User: The target is a bacterial DUF3791 domain-containing protein: MMANPILLQRKYARIIVLLATQLHISLAEALDCFMFSKTYEMMSEGIADLHCLSDDYLVEEILREQQNG

The starting antibody Fv, with heavy (HC) and light (LC) chains each numbered sequentially, is: VH: QVQLVQSGAEVKKPGSSVKVSCKASGGTLSNYVIGWVRQAPGQGLEWVGSVRVSIGWTNYARKFQGRVTITADKSSNIAYMELTSLRFEDTAVYYCARGTVHKYEDGLKSSSGSFDVWGQGTTVTVSS VL: QSALTQPPSASGSPGQSVTISCTGTYNKKGRLYGFSWYQQHAGKVPKLMIFEDNKRPSGVPDRFSGSKSGNTASLTVSGLQAEDEADYYCSSYVTVNLKTVFGGGTKLTVL

This is the structural model for those sequences.
Amino acid sequence: MMANPILLQRKYARIIVLLATQLHISLAEALDCFMFSKTYEMMSEGIADLHCLSDDYLVEEILREQQNG
Amino acid sequence: QVQLVQSGAEVKKPGSSVKVSCKASGGTLSNYVIGWVRQAPGQGLEWVGSVRVSIGWTNYARKFQGRVTITADKSSNIAYMELTSLRFEDTAVYYCARGTVHKYEDGLKSSSGSFDVWGQGTTVTVSS
Amino acid sequence: QSALTQPPSASGSPGQSVTISCTGTYNKKGRLYGFSWYQQHAGKVPKLMIFEDNKRPSGVPDRFSGSKSGNTASLTVSGLQAEDEADYYCSSYVTVNLKTVFGGGTKLTVL
Repeated sequence: MMANPILLQRKYARIIVLLATQLHISLAEALDCFMFSKTYEMMSEGIADLHCLSDDYLVEEILREQQNG
Repeated sequence: QVQLVQSGAEVKKPGSSVKVSCKASGGTLSNYVIGWVRQAPGQGLEWVGSVRVSIGWTNYARKFQGRVTITADKSSNIAYMELTSLRFEDTAVYYCARGTVHKYEDGLKSSSGSFDVWGQGTTVTVSS
Repeated sequence: QSALTQPPSASGSPGQSVTISCTGTYNKKGRLYGFSWYQQHAGKVPKLMIFEDNKRPSGVPDRFSGSKSGNTASLTVSGLQAEDEADYYCSSYVTVNLKTVFGGGTKLTVL
């Protein structure tokens, strides 16, 4: 099922906060990091039901992207 | 006051490996970024990589990807940088440095990629 | 393909002000965040002079100031003194991969 838009936006906000705290960066920097990620692109397009995965799992995917970039 | 003390100078042959240690005293590494920055003779500062010690997350400059491993041991308060397949151009002073922390209005602490405490440097010479 | 470009040298007379620029050169997505400046005297370890674009660590004189406009950071040294003669490096990181970059350095000469 496609995610509820409001619940999805709240999930994005939680992921951004987790990135900021784990990477020791500001919310503005974490927002950019998230919005430019492949993980966000896939989530926003509904690919592979990524919105159903845990916040922690998705943060780890984004961290992996940064290491490989 | 935190101090970073690095291991002593190394002379290595091409193709070998070096592992440099960086011990913190007067404070903990646990919630910090530890970066490694090198400087070849007569050259500028070059970032090698960093570790975010709290989660063990590492990030390396592209030119070192595959040859460098950066680790940190929270219990001993020591960070390490290992560089393999050494070349003559790896001859440099290698610094460890601790990331700056400050608090934003939202309550989050940030390391922002700047380094406020530097080790004394470790000279690595790659020579036949 | 340097990410940060600095002039190789700068000079000024005692008492004058000198500004050193640091310009990001990216052809891809991403932003440069948290510009910092380091002073390095010959044979010494680098010292953080400015972080977060314009903030000074404790113990750095207020005659050192930083600013940022877009992807260009500036370090201004006012009231230039002989001991300000050193190499100066800017640094920042790129948001798309969170990698740190340094500028090539500027040798500041006090005439």

All structures and binding changes here are computed predictions, not observations.

In the first trial, is binding better or worse with HC S54I + LC Y93E?

Model: HC S54 in CDR-H2 hydrogen-bonds to target H24, and LC Y93 in CDR-L3 packs against target I25 and E29. Predicted binding is worse, with no reliable pose. Isoleucine lacks serine's hydroxyl, and the new glutamate may repel E29.

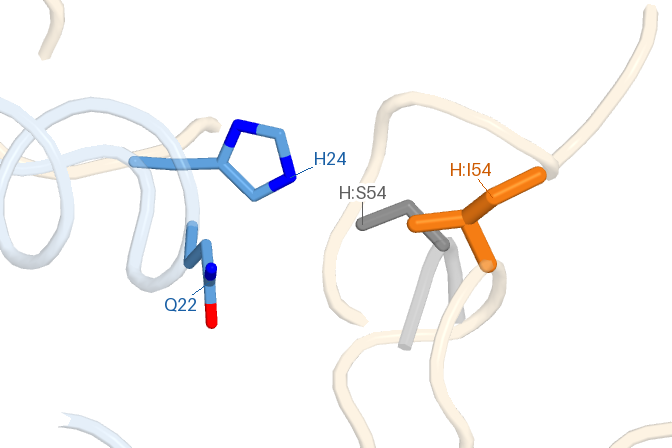
HC S54I, overlaid on the earlier pose near target Q22 and H24, with the old side chain gray, the new orange and target residues blue. Dashes in these pictures mark polar contacts in a single prediction; only those that persist from model to model count as bonds in the text.

User: Should HC I55N + W57Q + N59Y go into affinity maturation?

Model: In CDR-H2, I55 touches target Q22, while N59 grazes Q66 and Q67. W57 covers target L23, L63, Q66 and Q67 and hydrogen-bonds to L63's backbone. No, the swaps are predicted to undermine binding, leaving placement uncertain. Glutamine probably cannot replace tryptophan's broad surface against the leucines.

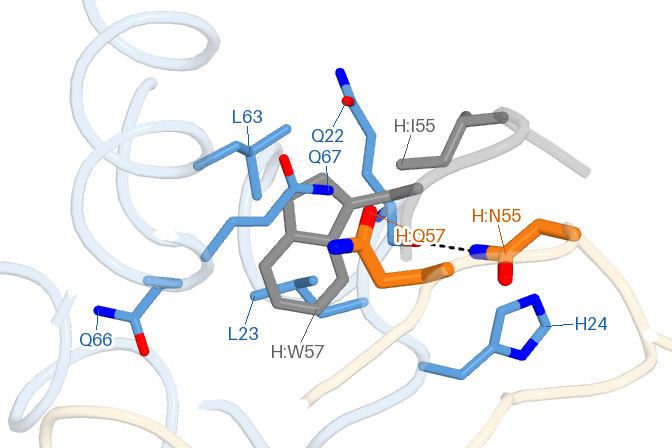
HC W57Q and I55N near target Q22, L23, L63 and Q66.

User: Does HC R52P + D106N strengthen the hold?

Model: R52 in CDR-H2 packs against target L23 and hydrogen-bonds to its backbone; D106 in CDR-H3 brushes target L27. No, predicted binding weakens, without a dependable pose. Proline cannot donate that bond and may distort the loop.

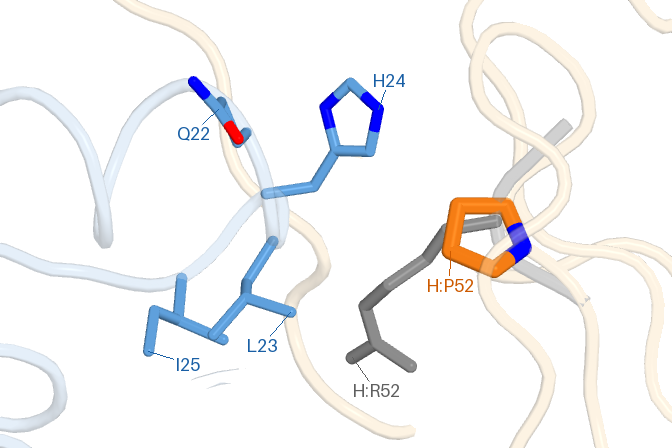
HC R52P, overlaid on the earlier pose near target L23 and H24.

User: Can HC L108M + LC Y93H + L98E out-bind the baseline?

Model: HC L108 in CDR-H3 meets target L27, LC Y93 meets I25 and E29, and LC L98 in CDR-L3 meets L23, C33 and Q66. No, it is predicted to fall short, with no trustworthy pose. Burying glutamate against L23 and C33 could be costly.

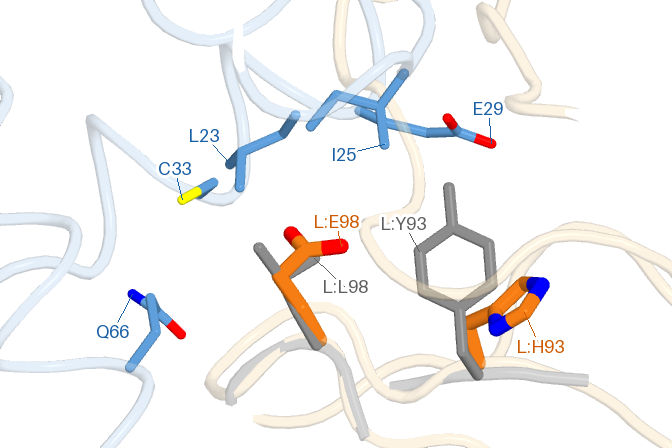
LC L98E and Y93H, overlaid on the earlier pose near target L23, E29 and C33.

User: Is binding better or worse with HC K109R + S110N + S112Q?

Model: In CDR-H3, S110 packs against target I25, K109 skims H24 and I25, and S112 skims H24. Worse, the model suggests, and placement is unresolved. Larger side chains might crowd this target loop.

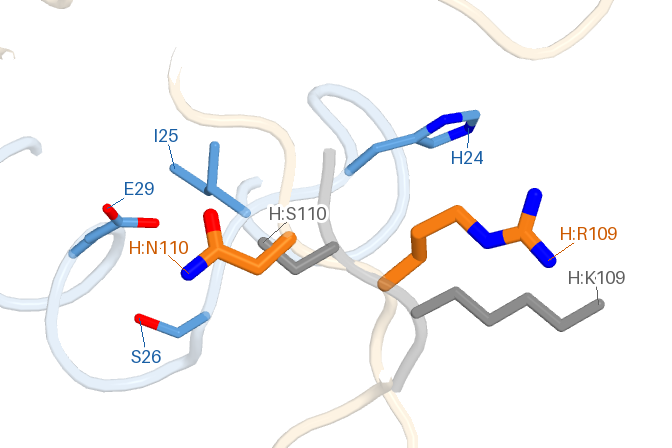
HC S110N and K109R near target H24, I25 and S26.

User: Should HC W57M + LC Y93E go forward?

Model: HC W57 spans target L23, L63, Q66 and Q67, and LC Y93 contacts I25 and E29. No, binding is expected to suffer, and no convincing pose emerges. Methionine lacks tryptophan's ring and hydrogen-bond donor, while glutamate again risks repelling E29.

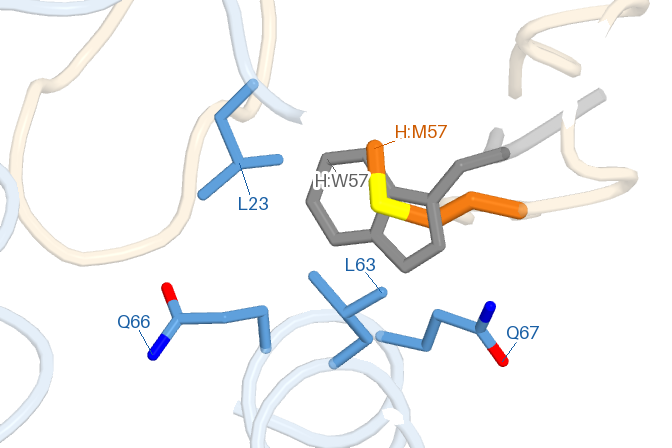
HC W57M near target L23, L63, Q66 and Q67.

User: Does HC L108G + LC Y93R tighten binding?

Model: HC L108 rests on target L27, and LC Y93 on I25 and E29. Yes, predicted binding strengthens, making this the baseline. HC G108 has no stable contact, but LC R93 forms a salt bridge with E29. Charge pairing plausibly helps, consistent with the glutamate and histidine variants faring worse, though neither swap is isolated.

Elsewhere, HC V33 gains packing on target H24 and LC Y33 a hydrogen bond to S26, while LC N97 loses its backbone bond to Q66.

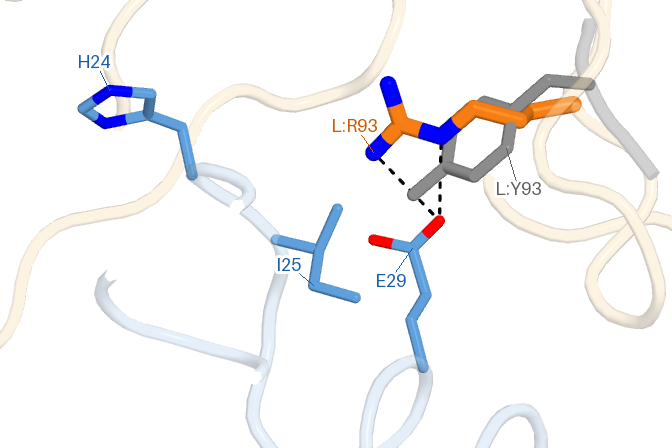
LC Y93R near target H24, I25 and E29.

User: Can HC G113Y + LC T95V + N97G beat the baseline?

Model: HC G113 in CDR-H3 has no lasting contact. In CDR-L3, T95 packs against target D32 and N97 grazes Q66. Yes, by a large predicted margin, so this becomes the baseline.

HC Y113 packs against target H24 and bonds to it backbone to backbone. HC S111 does likewise with S26, and HC S112 meets I25. LC V95 reaches D32, C33 and F36, and LC G97 restores the backbone bond to Q66. Hydrogen bonds from HC S54 to H24 and LC Y33 to S26 disappear. Better backbone pairing and nonpolar coverage may explain the gain, but no single swap can be credited.

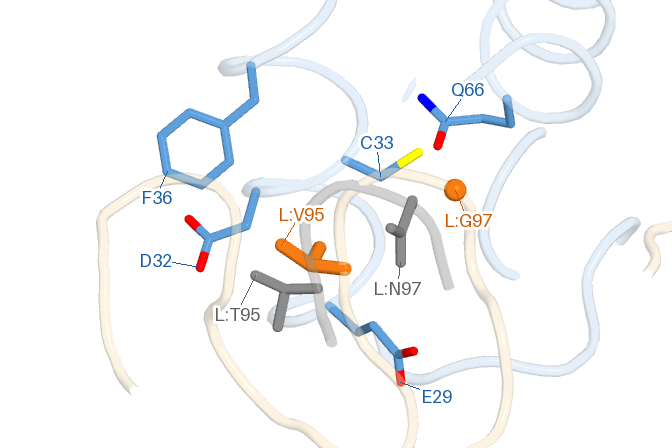
LC T95V and N97G near target D32, C33, F36 and Q66.

User: Is binding better or worse with HC S112D + LC K28R?

Model: HC S112 lies against target I25, and LC K28 in CDR-L1 brushes F36. Much worse, according to the prediction. LC R28 still only brushes F36. HC D112 keeps I25 but puts negative charge near target E29, a likely source of repulsion. HC Y113's backbone bond and LC V95's contact with F36 also vanish.

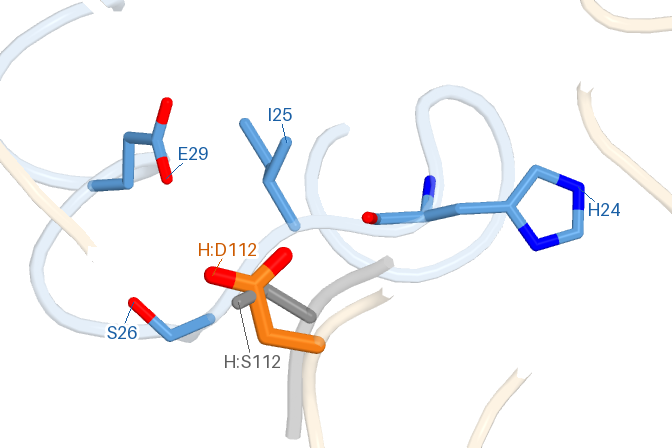
HC S112D near target I25 and E29.

User: Should HC S111K + S112N + LC R31A be kept?

Model: HC S111 pairs with target S26's backbone, HC S112 touches I25, and LC R31 in CDR-L1 forms a salt bridge with D32. No, they are predicted to undermine binding severely. HC K111 keeps the pairing and HC N112 shifts to bond with S26's backbone, but LC A31 loses contact. The missing salt bridge is a plausible cause.

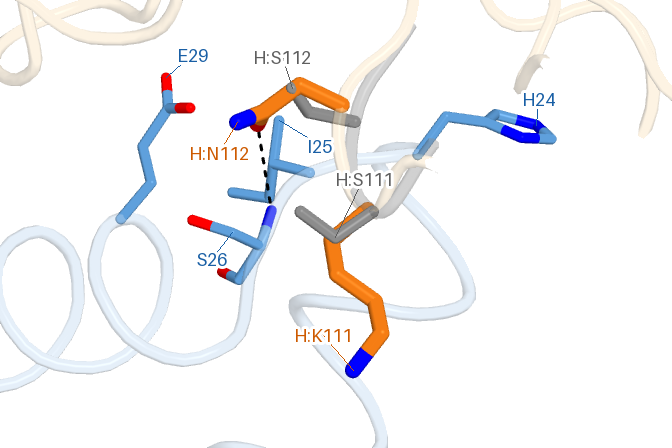
HC S112N and S111K near target I25 and S26.

User: Does HC I55A + Y113L strengthen the hold?

Model: I55 packs against target Q22, and Y113 packs and backbone-pairs with H24. No, predicted binding is far weaker, with no reliable pose. Both replacements are smaller and may leave gaps.

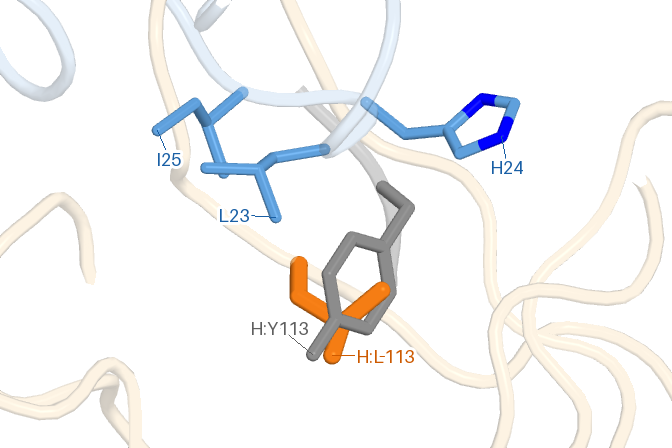
HC Y113L, overlaid on the earlier pose near target H24.

User: Can LC K28M + L98F out-bind the baseline?

Model: K28 skims target F36, and L98 sits against L23 and Q66. No, it is predicted to fall far short. M28 makes no steady contact, while F98 adds target I25 and C33. HC V33 loses H24, HC R52 loses its packing on L23, and HC I55 moves from Q22 to L23 and H24. The bulkier ring may displace the heavy chain's grip.

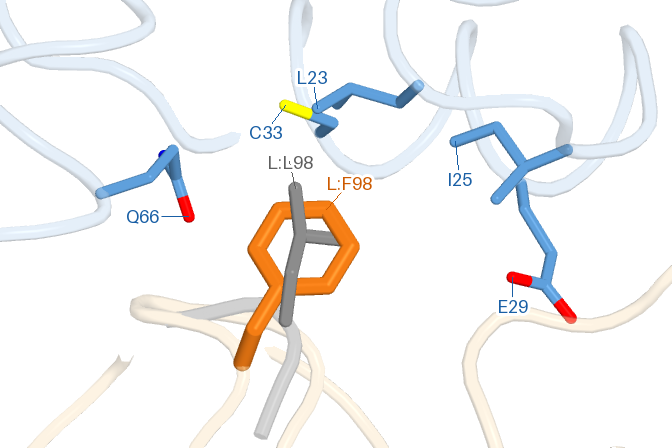
LC L98F near target L23, I25, C33 and Q66.

User: Is binding better or worse with HC W57Q + S111I + LC L98Y?

Model: HC W57 and LC L98 both contact target L23 and Q66, and HC S111 pairs with S26. Far worse, the model indicates, and placement is uncertain. Losing tryptophan's surface while enlarging LC position 98 probably spoils the fit around L23.

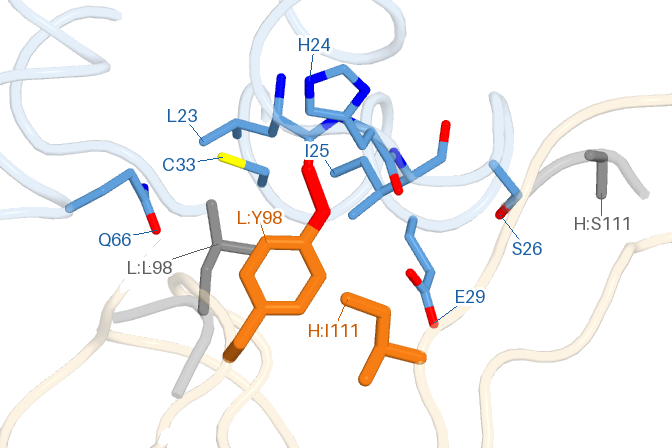
LC L98Y and HC S111I near target L23, S26 and Q66.

User: Should HC Y32V + Y113S go into maturation?

Model: Y32 in CDR-H1 grazes target H24, while Y113 packs and pairs with it. No, they are expected to undermine binding. V32 still grazes H24, but S113 disengages. HC S112 takes over the H24 backbone bond and leaves I25, and HC S111 loses its bond to S26. The tyrosine ring may hold CDR-H3 in register.

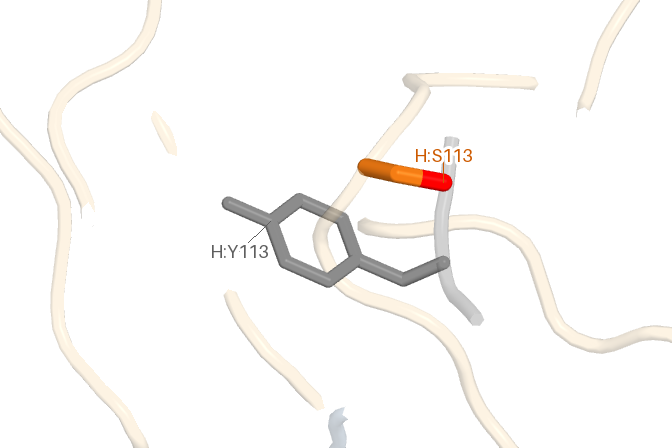
HC Y113S, with the old binder overlaid on the new pose and no target residue close enough to draw.

User: Does LC V95G + L98R tighten binding?

Model: V95 covers target D32, C33 and F36, and L98 touches L23 and Q66. No, computed binding drops sharply, without a credible pose. Glycine gives up nonpolar packing, and arginine probably brings unwelcome bulk and charge beside L23.

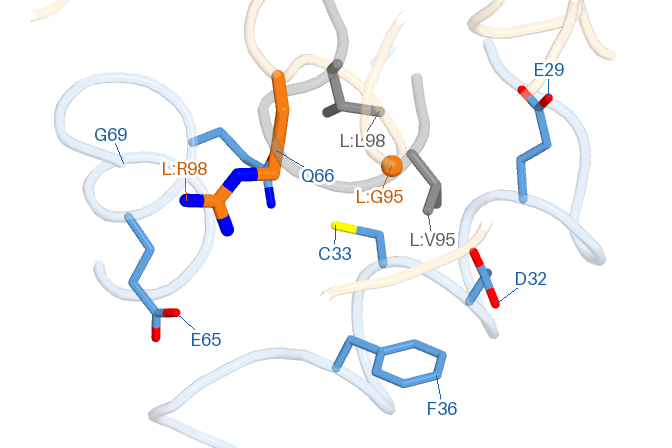
LC L98R and V95G near target C33, F36 and Q66.

User: Can HC R52L + S112G beat the baseline?

Model: R52 packs against target L23 and H24 and bonds to L23's backbone; S112 touches I25. No, it is predicted to fall short. L52 retains only the L23 packing, and G112 merely skims H24 through S26. HC S111 loses S26, and HC I55 loses Q22. A missing hydrogen bond and a floppier loop could both contribute.

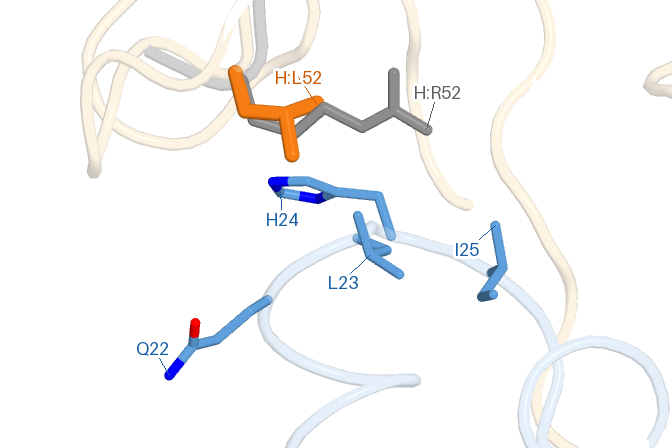
HC R52L near target L23 and H24.

User: Is binding better or worse with HC S112Y + LC Y33F + G97V?

Model: HC S112 contacts target I25, and LC G97's backbone bonds to Q66. LC Y33 in CDR-L1 packs against A28, E29 and D32, hydrogen-bonding to D32. The prediction is much worse, with placement unresolved. Phenylalanine lacks the bonding hydroxyl, and the other swaps may crowd their loops.

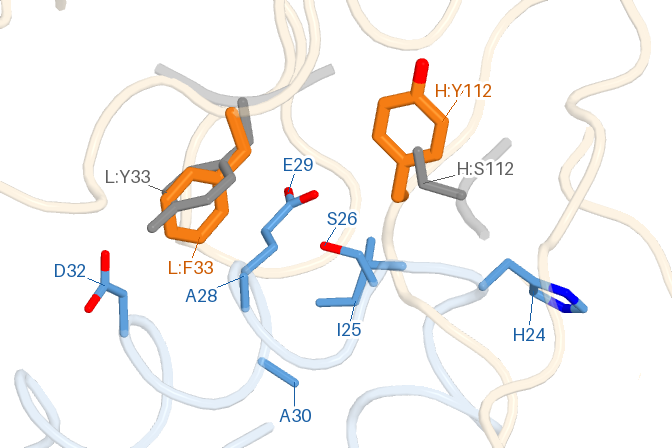
LC Y33F and HC S112Y, overlaid on the earlier pose near target I25, E29 and D32.

User: Should LC R31I + Y33F + G97D go forward?

Model: R31's salt bridge and Y33's hydrogen bond both engage target D32, while G97 bonds to Q66. No, predicted binding suffers greatly, and no dependable pose emerges. Stripping D32 of these polar partners is a likely reason.

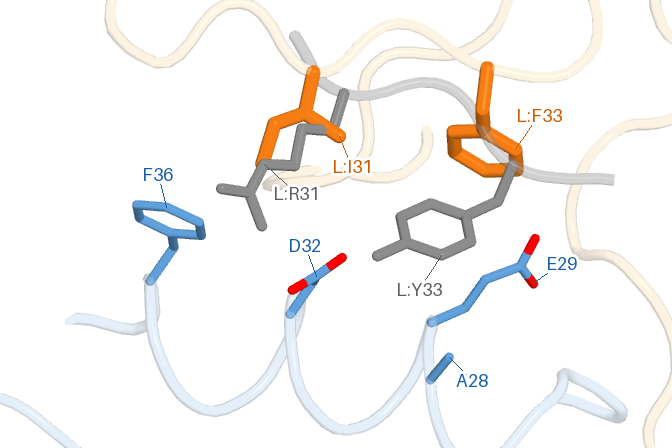
LC Y33F and R31I near target E29 and D32.

User: Which design is best overall, and what does this target want?

Model: The best carries HC L108G + G113Y and LC Y93R + T95V + N97G. Its predicted binding is far better than the start's, with moderate confidence in the interface: VH: QVQLVQSGAEVKKPGSSVKVSCKASGGTLSNYVIGWVRQAPGQGLEWVGSVRVSIGWTNYARKFQGRVTITADKSSNIAYMELTSLRFEDTAVYYCARGTVHKYEDGGKSSSYSFDVWGQGTTVTVSS VL: QSALTQPPSASGSPGQSVTISCTGTYNKKGRLYGFSWYQQHAGKVPKLMIFEDNKRPSGVPDRFSGSKSGNTASLTVSGLQAEDEADYYCSSRVVVGLKTVFGGGTKLTVL

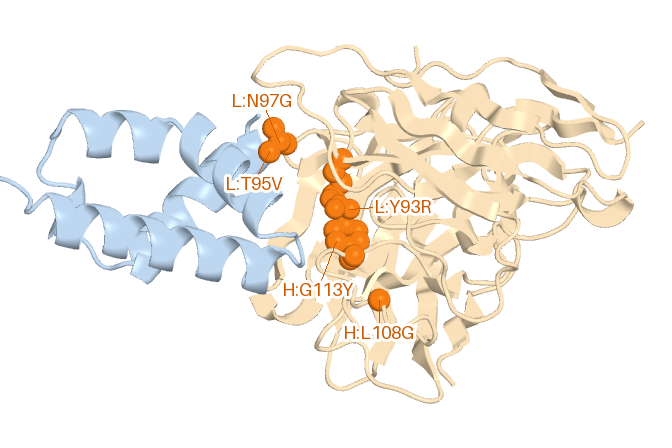
The final complex, with the target pale blue, the binder pale orange and changed side chains as orange spheres.

The predictions favor positive or hydrogen-bonding partners for the target's helical acids: LC R93 for E29, and LC R31 and Y33 for D32. They favor nonpolar packing from HC W57 on target L23 and L63, HC I55 on Q22, LC L98 on L23, and LC V95 and V96 on F36.

Along the target's H24–S26 loop, they favor backbone pairing through HC S111 and an aromatic HC Y113, with serine between them. HC R52 supplies a hydrogen bond to target L23's backbone, and a flexible LC G97 bonds to Q66.

They disfavor acidic side chains near target E29, removing D32's polar partners, shrinking HC W57 or Y113, and adding bulk or charge at LC position 98. Since every trial combines swaps, these preferences remain inferences.